# Side-chain preferences of a minibinder against a bacterial MSMEG_0570 family protein

The surface considered here belongs to a bacterial MSMEG_0570 family protein. It comprises a loop and its flanking helical segments, together with the amino terminus, part of a strand and a nearby proline. The binder is a helical miniprotein of 64 residues. All structures and binding outcomes described below are computational estimates, and none has been measured.

Target sequence: MPEVRFLVRWPDASTDDCYSPSTAIKEHLDAGTPYALADFLARSRRGLGAASERVRAKYGFACSSAMDQLARIETKAAAFQGDGDAVVRVERFSP

Starting binder sequence: SLKEKSKRLLDKQFPGLSERDRAFMLRKMDRDIEYVMLEMGPEALTDELIENMILFLYEMFIGN

Here is the predicted structure of the unmutated complex.
């Protein structure tokens, strides 16, 4: 089962149901861990990048869904970049 | 055209899709084709790659 979803809670308590085409994201993000915003972004880039590379290796093409998810994460994170105390958390992975 | 080829290949690989699932697949394929053009160039869009993309998207979003 290659697909995983991860529920992200942002500093304003809003949530996003995020998507990865590979479980590789679990090697970079832990459920329950509070991350500083910059650390969360770095881990998201590495994890979704790794997931995209697994799709490329298996299917031969650059997958848009991982990179689209990363772009959405980066867009949302921009709203909090002035907040030095911003904390982001993955609440759970599904399945 | 590429769009026409994509429809033919999808219908060949998964002829029993509901109209909802087929429309979803075509939308995702259009997005992924655009991304492949940007990242790998249009010459990468061989029939084999499109067939692999269809299998990936089906397994990811429709199957299981």
């Amino acid at each position: 089962m290659p697909e995983v979803r991860f529920l992200v809670r942002w500093p304003d308590a809003s949530t996003d149901d995020c998507y990865s085409p590979s479980t590789a994201i679990k090697e970079h993000l832990d459920a329950g861990t509070p991350y500083a915003l910059a650390d969360f972004l770095a881990r998201s880039r590495r994890g979704l990048g790794a997931a995209s590379e697994r799709v490329r290796a298996k299917y031969g093409f650059a997958c848009s869904s991982a990179m689209d998810q990363l772009a959405r994460i980066e867009t949302k994170a921009a709203a909090f970049q002035g907040d030095g105390d911003a904390v982001v958390r993955v609440e759970r992975f599904s399945p | 055209s590429l769009k026409e080829k994509s429809k033919r290949l999808l219908d060949k690989q998964f002829p029993g899709l509901s109209e909802r699932d087929r429309a979803f697949m075509l939308r995702k394929m259009d997005r992924d084709i655009e991304y492949v053009m940007l990242e790998m160039g249009p010459e990468a869009l061989t029939d084999e790659l499109i067939e692999n993309m269809i299998l990936f998207l089906y397994e990811m979003f429709i199957g299981n």

The target's loop runs from Gly60 to Cys63 and includes Phe61. Val55, Lys58 and Tyr59 lie in the helical segment before it, and Ser64, Ser65, Met67 and Asp68 in the one after. Met1, Pro2, Glu3, Tyr19 and Pro21 complete the surface.

Each trial modifies the best design so far, called the reference, and is compared with it. The first reference is the starting design, which has no reliable placement on the target, so its contacts cannot be assigned.

## 1. Binder positions 32 and 36

The first trial puts methionine in place of Asp32 and leucine in place of Val36, both in the binder's second helix. With these replacements introduced, predicted affinity for the target falls, and neither is kept. The pair removes a charge and adds nonpolar bulk, but the variant also lacks a reliable placement, leaving the cause open.

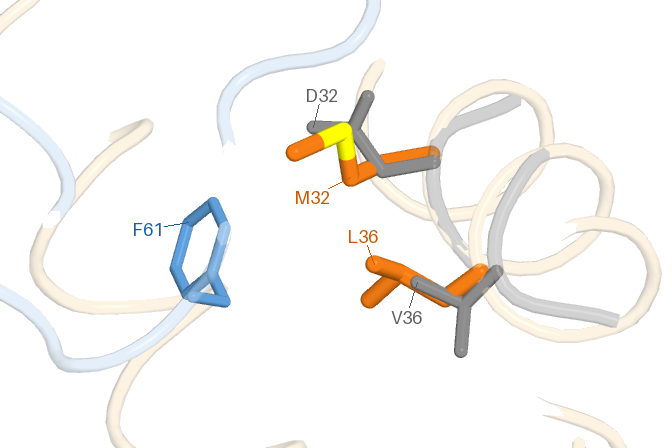
Methionine in place of Asp32 and leucine in place of Val36 near target Phe61, with the old binder laid onto the new pose; old side chains are gray, new ones orange and target residues blue. In every panel, a dashed line is a polar contact in that particular model; the discussion ignores those that don't recur across predictions.

## 2. Binder position 39

Glutamine in place of Glu39 exchanges an acid in the second helix for a neutral amide of similar size. The replacement seems neutral for predicted binding and is not carried forward. The binding mode remains uncertain, so removing this charge is apparently not enough to establish an interface.

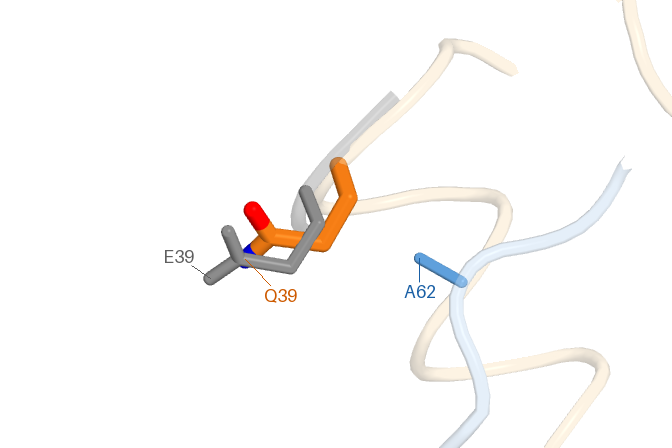
Glutamine in place of Glu39, shown with target Ala62.

## 3. Binder positions 39 and 61

Aspartate in place of Glu39 shortens the acid, while valine in place of the binder's Phe61 removes a ring from the third helix. Set against the reference, the variant roughly ties in modelled binding, and the reference stands. No contacts can be trusted, but neither original side chain appears decisive at this stage.

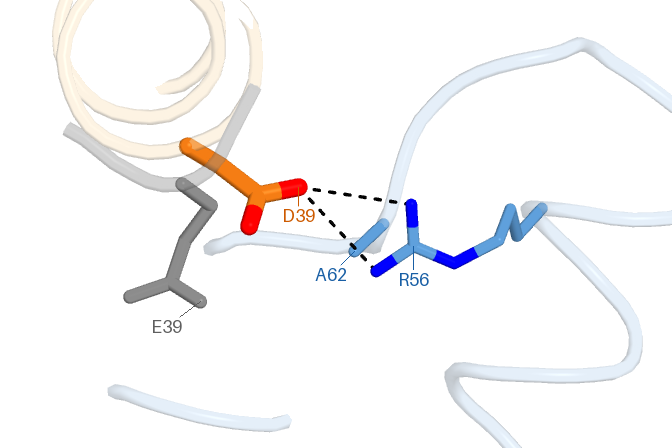
Aspartate in place of Glu39, shown with target Arg56 and Ala62.

## 4. Binder positions 35 and 61

This trial introduces lysine in place of Tyr35, in the second helix, and arginine in place of the binder's Phe61. Computed affinity worsens, and the pair is dropped. Trading aromatic rings for flexible cations may cost packing surface, although no dependable pose supports this inference.

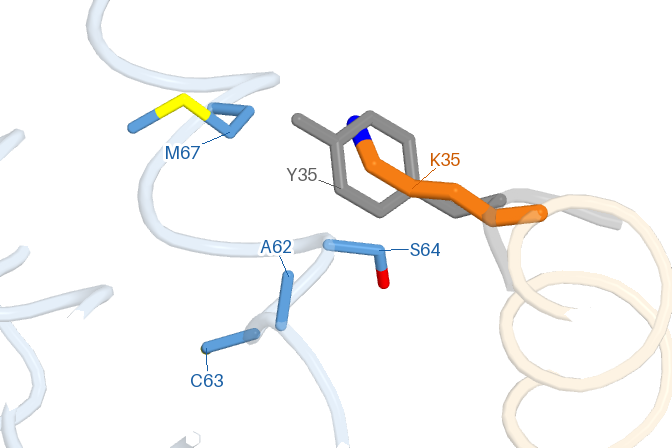
Lysine in place of Tyr35, shown with target Ala62, Cys63, Ser64 and Met67.

## 5. Binder positions 35 and 55

Histidine in place of Tyr35 accompanies alanine in place of Leu55, in the third helix. Following these replacements, predicted affinity is about maintained, and the reference is unchanged. Both side chains become smaller and less hydrophobic, but the binder's position stays unresolved and offers no explanation.

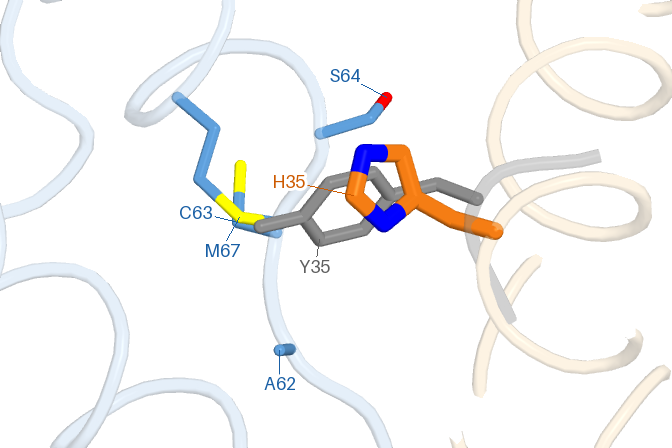
Histidine in place of Tyr35, shown with target Ala62, Cys63, Ser64 and Met67.

## 6. Binder positions 32 and 40

The second helix receives glutamate in place of Asp32 and leucine in place of Met40. With this pair, the binder is expected to grip the target less well, and neither is retained. The pose is again uncertain. Glutamate preserves the charge, so length may matter at position 32, though the leucine could equally be responsible.

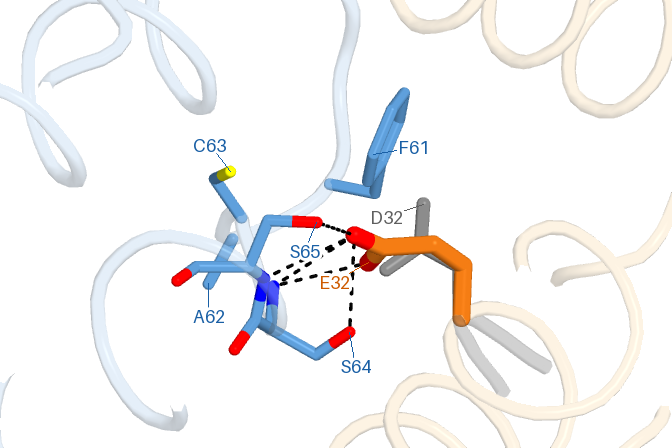
Glutamate in place of Asp32, shown with target residues Phe61 to Ser65.

## 7. Binder positions 32 and 60

Histidine in place of Asp32 is combined with phenylalanine in place of Met60, late in the third helix. Once these rings are introduced, computed affinity drops, and the starting design remains the reference. Without a credible pose, the loss cannot be traced to any contact.

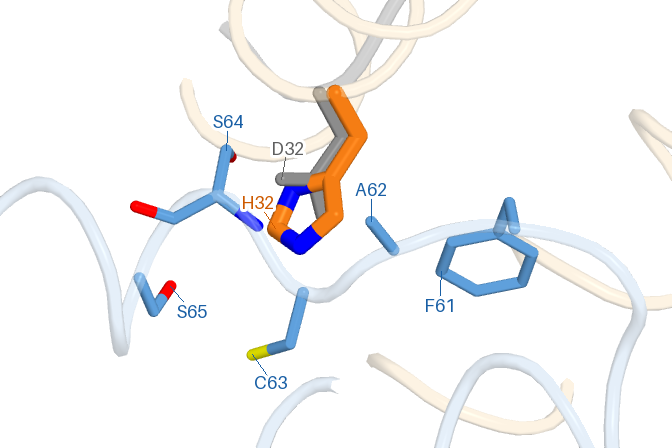
Histidine in place of Asp32, shown with target residues Phe61 to Ser65.

## 8. Binder positions 35 and 60

Phenylalanine in place of Met60 returns, now with leucine in place of Tyr35. The pair appears to make little difference to predicted binding and is not adopted. The placement is still doubtful, but the result hints that histidine at position 32 is the less tolerated replacement in the preceding trial.

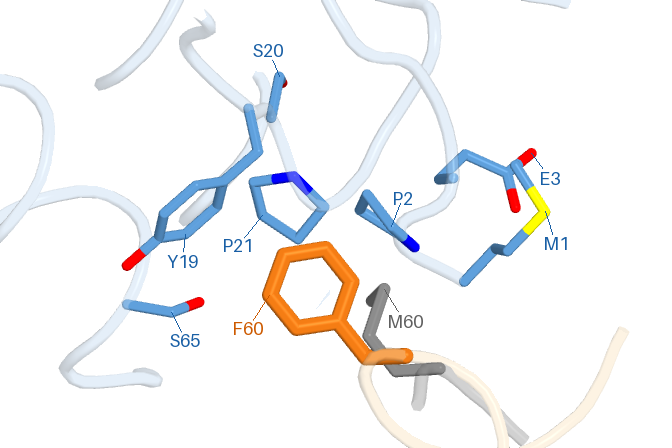
Phenylalanine in place of Met60, shown with target residues including Met1, Glu3, Tyr19 and Pro21.

## 9. Binder positions 59 and 60

The third helix takes isoleucine in place of Glu59 and glutamine in place of Met60, two residues with no assignable contacts. Against the reference, the advantage in predicted binding goes to the variant, which becomes the new reference.

The binder now adopts a well-defined pose. Its Gln60 hydrogen-bonds to target Tyr19 and to the backbone of target Pro21, and also rests against that proline. Ile59 only grazes target Glu3 and Tyr59. An amide can donate and accept hydrogen bonds in a way that methionine and phenylalanine cannot, making glutamine the likelier contributor, although this trial does not isolate it.

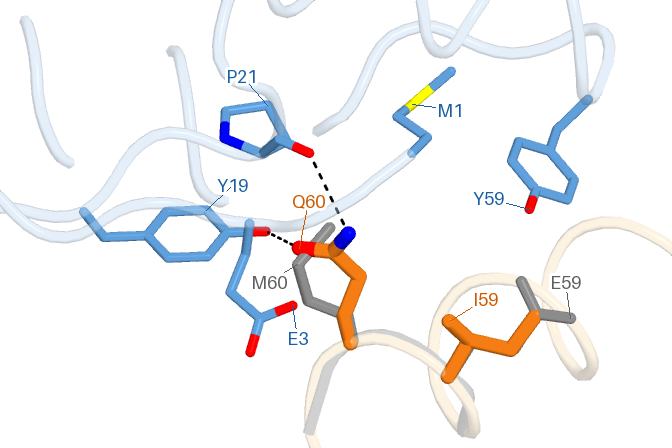
Glutamine in place of Met60 and isoleucine in place of Glu59, shown with target Met1, Glu3, Tyr19, Pro21 and Tyr59.

## 10. Binder positions 31 and 32

Histidine in place of Arg31 and lysine in place of Asp32 alter neighbours in the second helix. In the reference, Arg31 forms a salt bridge with target Asp68, while Asp32 lies against target Phe61 and hydrogen-bonds to the side chain and backbone of target Ser64. Predicted affinity worsens greatly, and the variant is discarded.

The defined pose disappears. Histidine is probably too short and too seldom charged to sustain the salt bridge, and lysine cannot accept hydrogen bonds as aspartate does. Either defect could account for the loss.

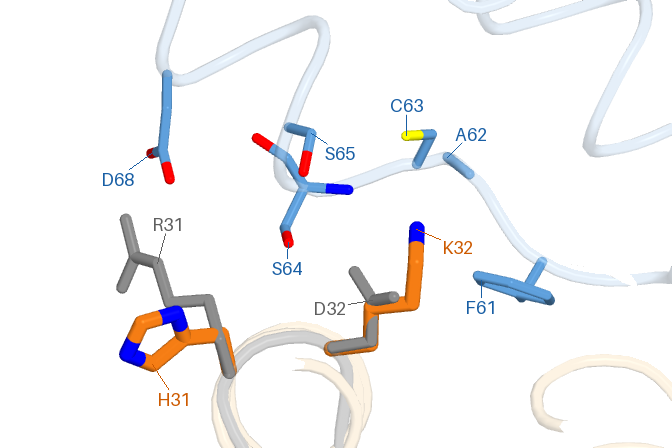
Lysine in place of Asp32 and histidine in place of Arg31, laid onto the earlier design's pose, with target Phe61 to Ser65 and Asp68.

## 11. Binder positions 39 and 59

Glutamine in place of Glu39 is paired with glutamate in place of Ile59. Glu39 has no persistent target contact, and Ile59 only brushes target Glu3 and Tyr59. Relative to the reference, modelled affinity increases, and both replacements are carried forward.

The restored Glu59 hydrogen-bonds to target Tyr59, and the binder's Leu49 gains contact with target Gly60. Gln39 still finds no steady partner and is neutral in trial 2, so the new hydrogen bond is the more plausible cause. This design differs from the trial 2 variant only by Gln60, which supports a benefit from that glutamine.

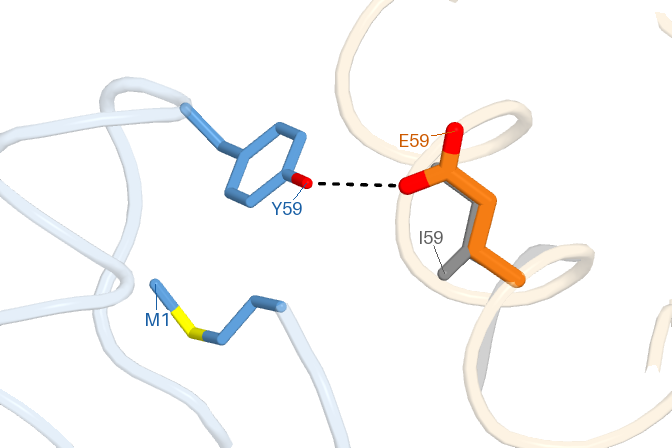
Glutamate in place of Ile59, shown with target Met1 and Tyr59.

## 12. Binder position 49

Lysine in place of Leu49 changes a third-helix residue that sits against target Gly60 and Phe61. With lysine, the binder is predicted to hold the target far less well, so leucine stays.

Lys49 still touches both residues and even adds a hydrogen bond to the Gly60 backbone, while the binder's Val36 loses contact with target Phe61. The added bond probably fails to repay the cost of partly burying a charge beside an aromatic ring.

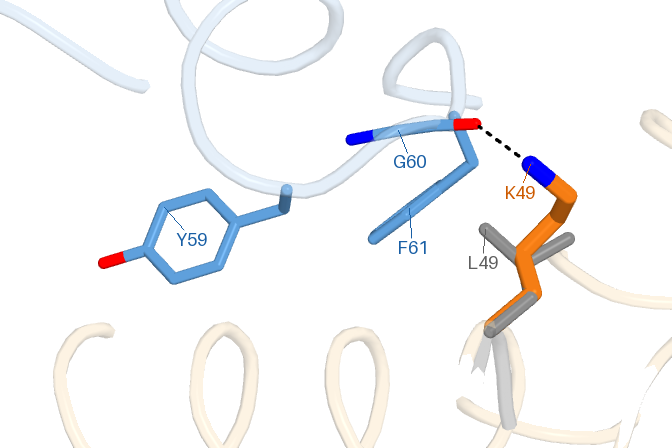
Lysine in place of Leu49, shown with target Tyr59, Gly60 and Phe61.

## 13. Binder positions 35 and 56

This trial puts phenylalanine in place of Tyr35 and tryptophan in place of Phe56. Tyr35 lies over target Ala62, Ser64 and Met67, and Phe56, in the third helix, nestles among target Pro21, Val55, Tyr59, Phe61 and Cys63. With both replacements introduced, computed affinity falls steeply, and neither is kept.

The variant cannot be reliably placed. Tryptophan may be too large for the mostly nonpolar pocket around Phe56, although loss of the Tyr35 hydroxyl may also contribute. The earlier ties involving position 35 say little, because those designs lack a defined interface.

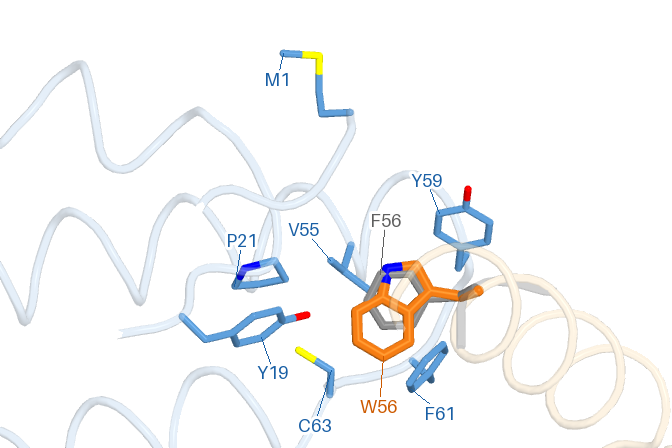
Tryptophan in place of Phe56, shown with target residues including Pro21, Val55, Tyr59, Phe61 and Cys63.

## 14. Binder position 36

Alanine in place of Val36 trims a side chain that leans on target Phe61. The replacement seems to help predicted binding, and the variant becomes the reference.

Ala36 makes no lasting target contact, but the binder's Met40 now reaches target Phe61, and Gln60 settles against target Tyr19. The smaller residue may let the helices seat more comfortably, and alanine also favors helix formation more than valine does. The loss with leucine in trial 1 fits a preference for small size, though that trial also changes Asp32.

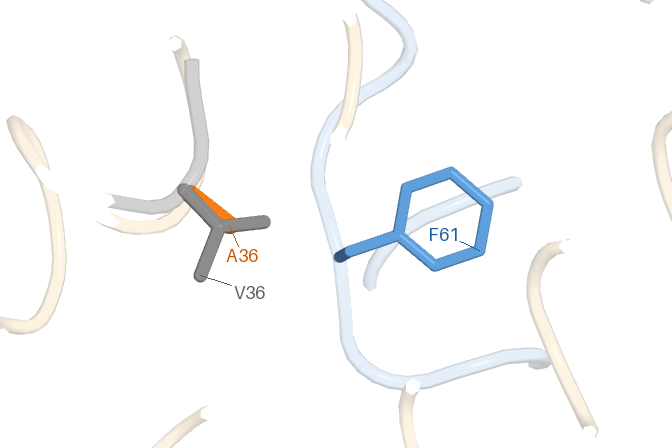
Alanine in place of Val36, shown with target Phe61.

## 15. Binder positions 30 and 61

Alanine in place of Asp30, in the second helix, accompanies methionine in place of the binder's Phe61. Asp30 has no regular partner on the target, whereas the phenylalanine touches target Tyr19. Compared with the reference, the variant has the advantage in computed binding, and both replacements are retained.

Neither new residue contacts the target consistently. Elsewhere in the binder, Leu55 gains contact with target Tyr59, and both Glu59 and the backbone of Asn64 hydrogen-bond to the backbone of target Met1. Lys28 loses a hydrogen bond to target Ser65, and Gln60 loses its packing against target Tyr19. A small repositioning may underlie the gain, which cannot be credited to either replacement alone.

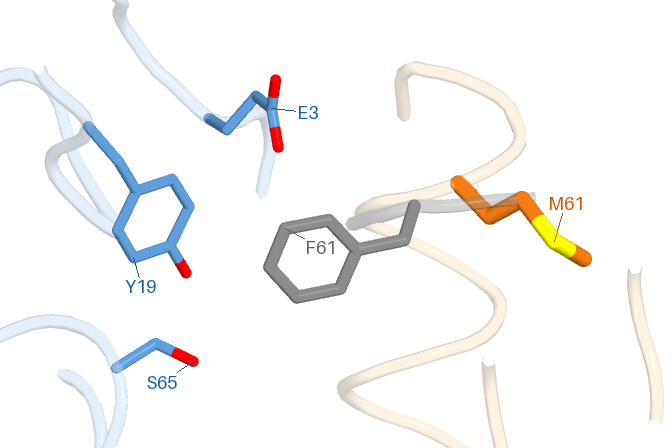
Methionine in place of the binder's Phe61, shown with target Glu3, Tyr19 and Ser65.

## 16. Binder positions 56 and 63

Lysine in place of Phe56 is combined with methionine in place of Gly63. Phe56 occupies the pocket lined by target Pro21, Val55, Tyr59, Phe61 and Cys63, while Gly63, in the binder's terminal loop, just skims target Pro2. Predicted affinity worsens sharply, and the reference stands.

No dependable pose remains. Losing the ring and bringing a charge into nonpolar surroundings is the likeliest cause, although the methionine may also restrict the tail.

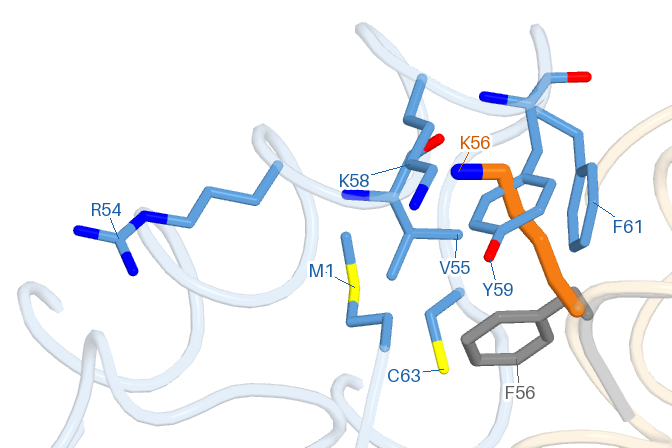
Lysine in place of Phe56, laid onto the earlier design's pose, with target residues including Val55, Lys58, Tyr59, Phe61 and Cys63.

## The resulting design and the target's preferences

The best design is the variant from trial 15. It differs from the start by Ala30, Ala36, Gln39, Gln60 and Met61, is predicted to bind far better, and has a confidently modelled interface.

Final binder sequence: SLKEKSKRLLDKQFPGLSERDRAFMLRKMARDIEYAMLQMGPEALTDELIENMILFLYEQMIGN

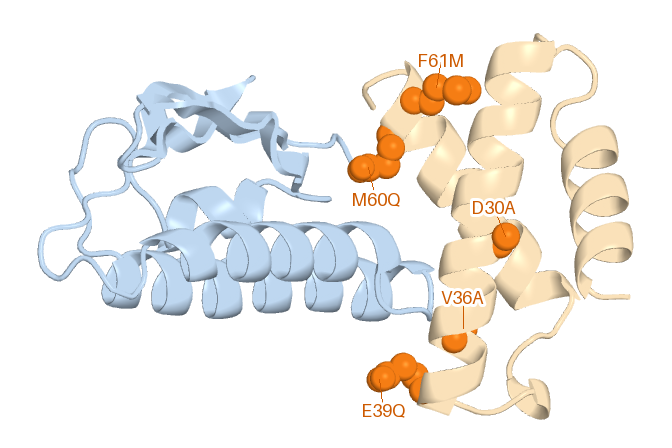
The whole final complex, with the target pale blue, the binder pale orange and side chains that differ from the start as orange spheres.

The predictions favor a nonpolar centre on the binder's third helix. Phenylalanine at position 56 fills the target's pocket, Leu49 and Met53 cover target Phe61, and Leu55 meets target Tyr59. On the second helix, Tyr35 covers target Ala62, Ser64 and Met67, while position 36 does better with alanine than with valine.

Around this centre, they favor well-matched polar groups. Arg31 pairs with target Asp68, and the short acid Asp32 bonds to target Ser64. Asn52 and Glu59 engage the backbone and side chain of target Tyr59, respectively. The amide of Gln60 links target Tyr19 with the backbones of target Met1 and Pro21, and Glu59 and Asn64 also hold Met1.

The predictions most directly disfavor lysine at binder position 49. On the weaker evidence of paired replacements, they also argue against tryptophan or lysine at position 56 and against replacing Arg31 or Asp32. Binder positions 30, 39 and 61 need no steady target contact in the favored design.